# Side-chain swaps in a minibinder against a hemerythrin-like protein

A helical tyrosine stood out at this site on a hemerythrin-like domain-containing protein from Bacillaceae. The same surface offered isoleucines and methionines, a glycine-rich loop and two phenylalanines near the N-terminus.

Target sequence: MNFNSPCSGAFGDPKEINYSAPLKQLIDEHPSLLAKMAEFNQMVETFEEDNTTDWTKAVNELHDKITTFITELEPHSNREEDVLFEMMVKYIGRDGGPIAVMEYEHSTAKLNLKQFMDKVSVIKEENKEVSKEEAFSLFHHLKIVYITLTDHFMKEENILFPMAEQMLSDEEKQELIIQFEKIK

Starting minibinder, 89 residues: SFLMRLFRRVRDALKRAADKVPDEVFEMFGLTKESFKKFLDKKVRDATPGNAKNTIKVFKWFPSYLYNAAPDEELARLYKELEEEEKKL

All structures and binding outcomes here were predicted, with no affinity measurements behind them.

In the starting model, binder helix 2 lay against target Lys155, Ile159 and Pro98, while helix 3 met Tyr91 and Ile92. Helix 4 ran from target Tyr91 past Met167 to Phe11, which helix 5 also touched. Each design made one swap in the current lead, meaning the best binder so far, and was compared with it.

## Design 1: Ser64→Gln

Ser64, in binder helix 4, rested against target Phe11. Glutamine was predicted to stabilize the complex, and this design became the current lead.

Gln64 itself found no consistent partner. Instead the binder shifted, bringing its Phe62 against target Ile92 and Pro98, while its Val58 left target Met167 and its Trp61 left target Ile159 and Met163. The benefit may have come from this repositioning, but the contacts gave no clear explanation.

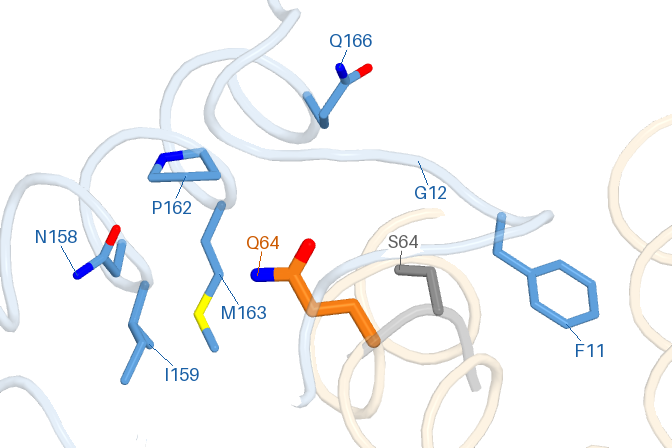
Ser64→Gln, with the old side chain gray, the new one orange and target residues, including Phe11, Ile159 and Met163, blue. In every panel, a dashed line is a polar contact in that particular model; the description keeps to bonds found in a majority of the models.

## Design 2: Leu31→Tyr

Leu31 sat in the binder loop after helix 2, touching target Gly97. The swap was predicted to stabilize the complex greatly and was carried forward.

Tyr31 spread across target Gly96, Gly97 and Pro98. Glycines leave their backbone accessible and proline pairs well with aromatic rings, so a flat side chain probably suited this patch. The binder also moved again: its Trp61 regained target Met163 and hydrogen-bonded to Gln166, while its Phe62 gave up target Ile92 and Pro98.

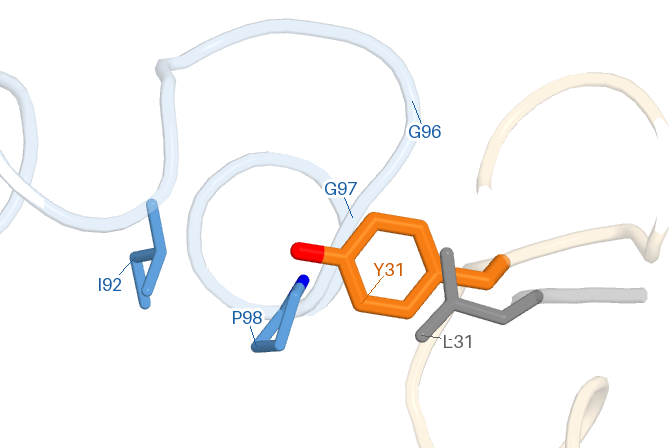
Leu31→Tyr beside target Ile92, Gly96, Gly97 and Pro98.

## Design 3: Val58→Ile

In the current lead, Val58 of helix 4 nestled against target Tyr91 and Met167. Isoleucine added just one carbon, yet was predicted to destabilize the complex severely, so valine stayed.

Ile58 kept both partners, and contacts even appeared elsewhere, including a hydrogen bond from binder Lys57 to the backbone of target Met167. These changes did not explain the penalty, though a snug space may have accommodated the extra bulk poorly.

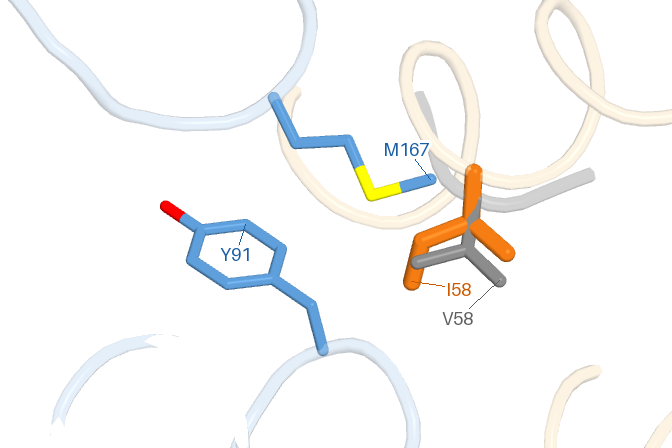
Val58→Ile with target Tyr91 and Met167.

## Design 4: Val58→Trp

The same binder valine, next to target Tyr91 and Met167, was exchanged for tryptophan. The prediction was a strongly destabilized complex, and the swap was dropped.

The binder could not be placed reliably on the target, leaving no new contacts to interpret. Most plausibly, the indole ring was too large for the space valine had occupied.

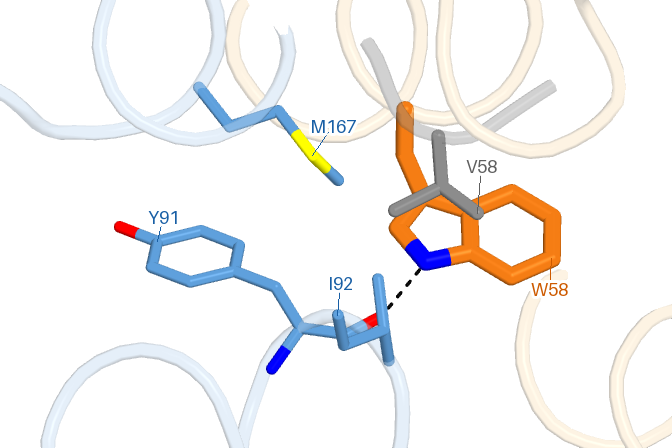
Val58→Trp with target Tyr91, Ile92 and Met167.

## Design 5: Val58→Gly

Glycine removed the binder side chain that met target Tyr91 and Met167. This too was predicted to destabilize the complex sharply, and the current lead stood.

Gly58 only grazed Tyr91. The binder shifted, its Lys57 reached target Tyr91 and the Met167 backbone, and its Trp61 lost the hydrogen bond to target Gln166. Glycine probably left a gap and may have loosened the helix. Taken together, the swaps here suggested a closely fitted, valine-sized space.

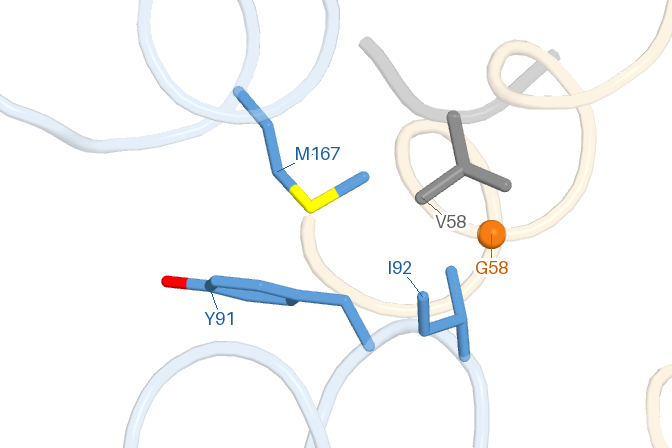
Val58→Gly near target Tyr91, Ile92 and Met167.

## Design 6: Gly30→Asn

Binder Gly30, a loop residue, shared a main-chain hydrogen bond with target Gly97. Asparagine left predicted stability essentially unchanged and was not kept.

Asn30 also hydrogen-bonded to the Gly97 backbone, and it leaned on target Gly97 and Val101. Asparagine can adopt some of the backbone angles typical of glycine, which may explain why the loop tolerated it.

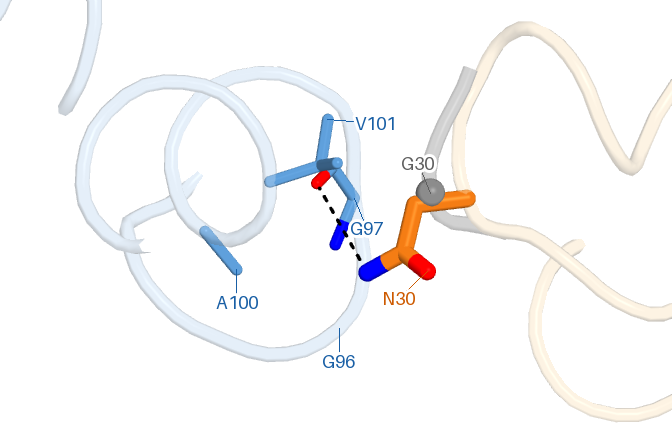
Gly30→Asn alongside target Gly96, Gly97, Ala100 and Val101.

## Design 7: Phe29→Ala

Phe29, in binder helix 2, lay against target Ile159. Trimming it to alanine was predicted to stabilize the complex, and the result took over as the current lead.

Ala29 still reached Ile159, and neighbouring binder Met28 picked up target Asn158. A methyl group apparently sufficed here, and removing the ring may have let the helix settle more comfortably.

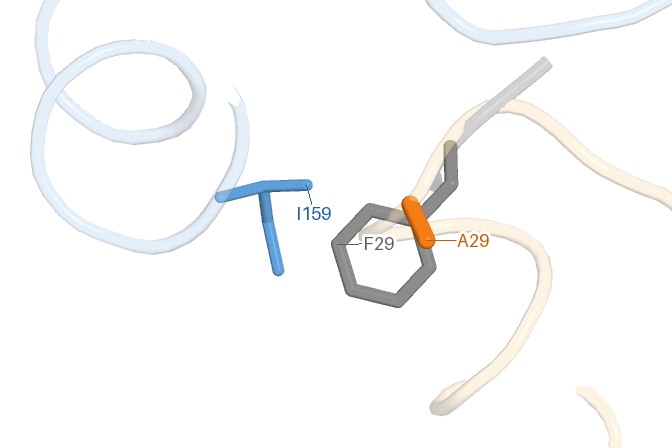
Phe29→Ala next to target Ile159.

## Design 8: Tyr31→Leu

Binder Tyr31, which covered target Gly96, Gly97 and Pro98, was returned to the starting leucine. A large destabilization was predicted, so tyrosine remained.

Leu31 touched Gly97 and Pro98 but missed Gly96, and binder Met28 lost its packing against target Lys155, Asn158 and Ile159. New contacts from binder Phe62 to target Pro98 and from binder Gln64 to the target Ile159 backbone did not compensate. The tyrosine probably both covered the target loop and helped position helix 2.

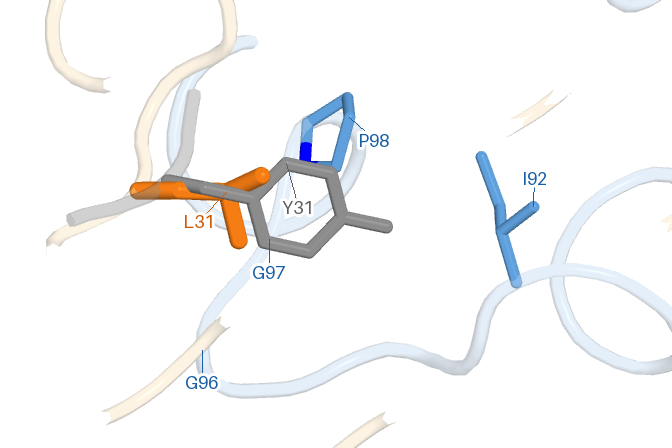
Tyr31→Leu beside target Ile92, Gly96, Gly97 and Pro98.

## Design 9: Tyr79→Phe

Tyr79, in binder helix 5, contacted target Phe3 and Phe11. Removing its hydroxyl was predicted neither to stabilize nor to destabilize the complex appreciably, and the current lead was retained.

Phe79 held on to Phe11 but not Phe3, while binder Tyr67 gained target Cys7. The hydroxyl seemed to contribute little overall.

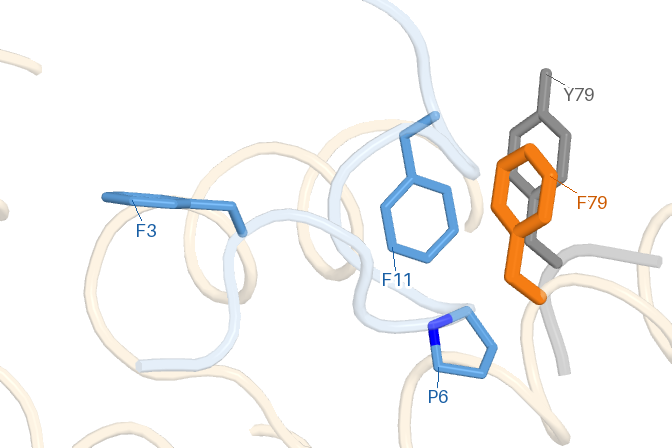
Tyr79→Phe with target Phe3, Pro6 and Phe11.

## Design 10: Glu83→Arg

Glu83, farther along binder helix 5, had no lasting contact with the target. Reversing its charge made little difference to predicted stability, and glutamate stayed.

Arg83 found no regular partner either, so the position was probably too peripheral for its charge to matter.

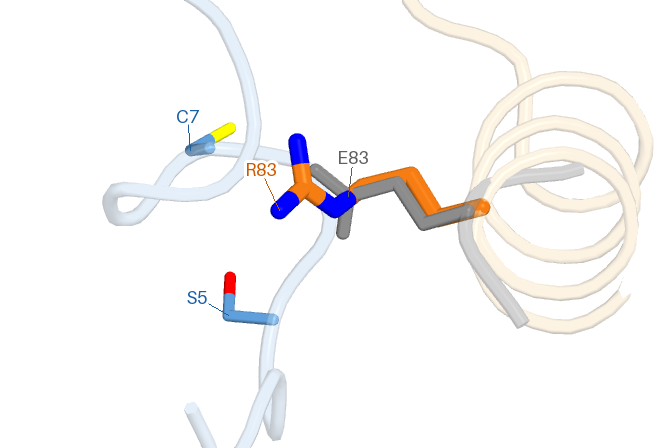
Glu83→Arg shown with target Ser5 and Cys7.

## Design 11: Lys80→His

Lys80, also in binder helix 5, did not consistently reach the target. With histidine the complex was predicted to be about as stable as before, and the swap was set aside.

His80 did form a hydrogen bond to the backbone of target Ala10. An exposed hydrogen bond largely replaces one made with water, which could account for the lack of gain.

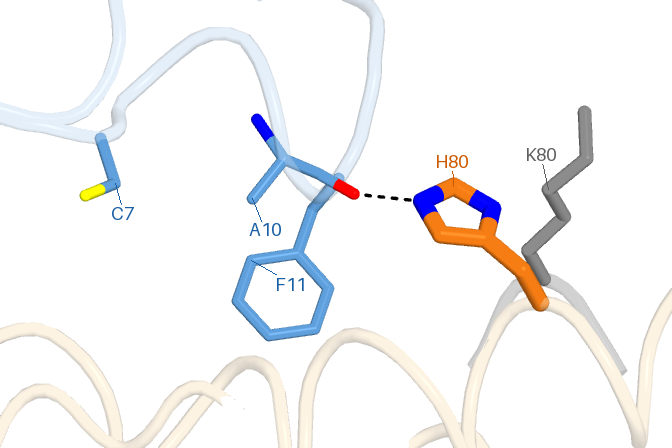
Lys80→His near target Cys7, Ala10 and Phe11.

## Design 12: Phe39→Tyr

Phe39, in binder helix 3, pressed against target Ile92. Adding a hydroxyl was predicted to destabilize the complex markedly, so phenylalanine was kept.

Tyr39 preserved the Ile92 contact and hydrogen-bonded to the backbone of target Tyr91. However, binder Met28 lost target Asn158, and binder Ala29 lost target Ile159. Accommodating a polar group at this hydrophobic contact may have cost more than the new bond returned, and may have disturbed helix 2.

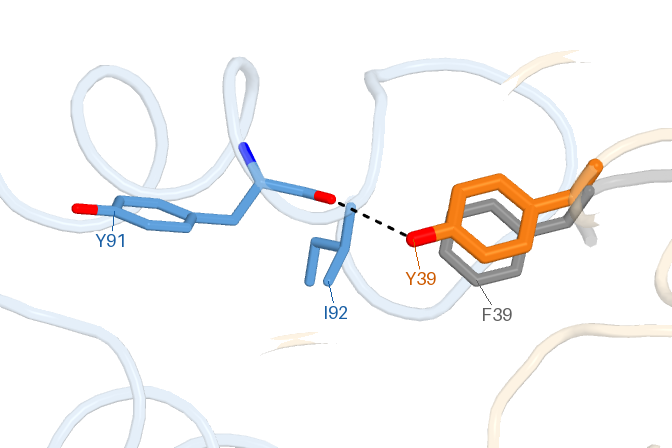
Phe39→Tyr beside target Tyr91 and Ile92.

## Design 13: Pro63→Ile

Pro63, within binder helix 4, only brushed target Phe11. Isoleucine was predicted to stabilize the complex and entered the current lead.

Ile63 made no persistent target contact, and binder Met28 lost target Asn158, so the contacts did not account for the gain. Proline lacks the backbone NH used in helical hydrogen bonding, and replacing it may have steadied the helix.

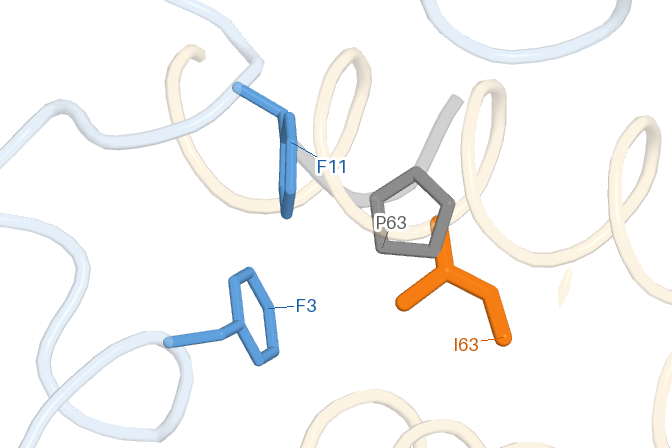
Pro63→Ile with target Phe3 and Phe11.

## Design 14: Gln64→Lys

By this stage, binder Gln64 lay against target Phe3 and Phe11. Lysine was predicted to be roughly neutral and was not adopted.

Lys64 retained only Phe11. Both glutamine and lysine offer a run of methylene groups that serine lacks, so length may have mattered more than the chemistry of the tip.

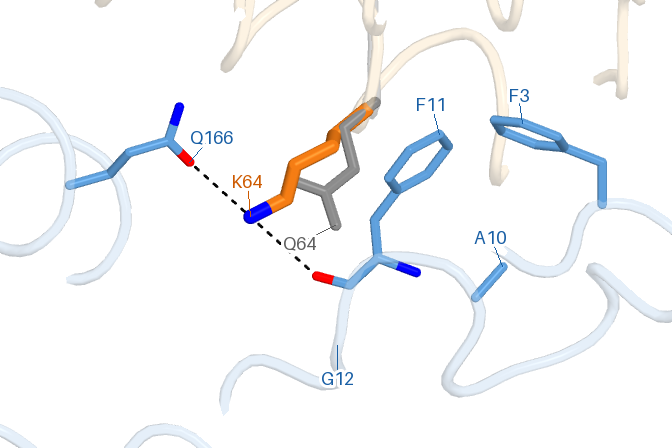
Gln64→Lys among target Phe3, Ala10, Phe11, Gly12 and Gln166.

## Design 15: Ile63→Glu

Binder Ile63, without a regular partner on the target, was replaced by glutamate. Predicted stability hardly moved, and isoleucine stayed.

Glu63 made only glancing contact with target Phe11. That such different side chains performed alike supported the idea that the earlier gain came from removing proline.

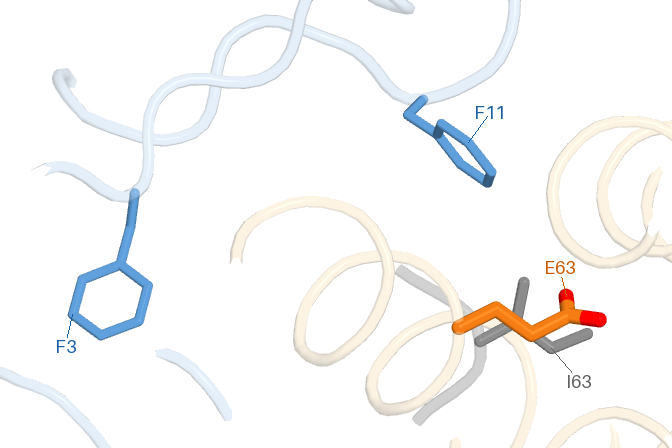
Ile63→Glu with target Phe3 and Phe11.

## The final design and what the target wants

The best binder overall was design 13, carrying Phe29→Ala/Leu31→Tyr/Pro63→Ile/Ser64→Gln. It was predicted to form a much more stable complex than the start, and its interface was modelled with confidence.

Final sequence: SFLMRLFRRVRDALKRAADKVPDEVFEMAGYTKESFKKFLDKKVRDATPGNAKNTIKVFKWFIQYLYNAAPDEELARLYKELEEEEKKL

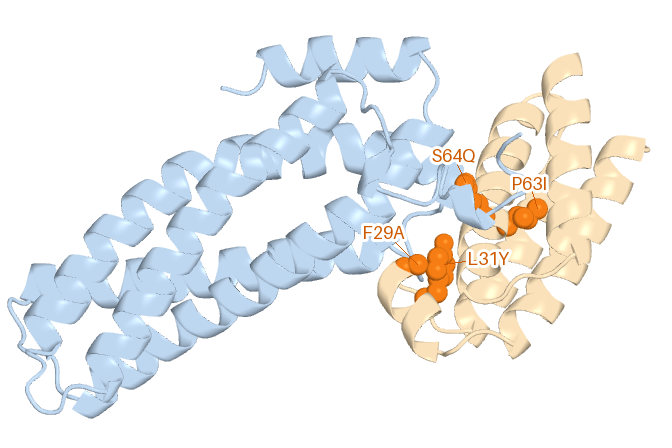
The whole final complex, with the target pale blue, the binder pale orange and side chains that differ from the start as orange spheres.

The predictions favored three binder side chains most strongly: tyrosine at 31 over target Gly96, Gly97 and Pro98, phenylalanine at 39 against target Ile92, and valine at 58 against target Tyr91 and Met167. They also preferred a small residue at 29 facing target Ile159, a residue other than proline at 63, and a long polar side chain at 64 near target Phe11.

In the final model, binder Met28, Trp61 and Tyr65 also gathered around target Ile159, while binder Lys43 and Asn54 hydrogen-bonded to target Tyr91. These positions were never swapped, so their preferences remained untested.

The changes to avoid, according to the predictions, were growing or shrinking binder Val58, adding a hydroxyl to Phe39 and putting leucine at 31. The swaps tried at binder positions 30, 79, 80 and 83 made little difference. Overall, the predictions appeared to favor a close fit at the hydrophobic contacts and the glycine-rich loop over additional hydrogen bonds.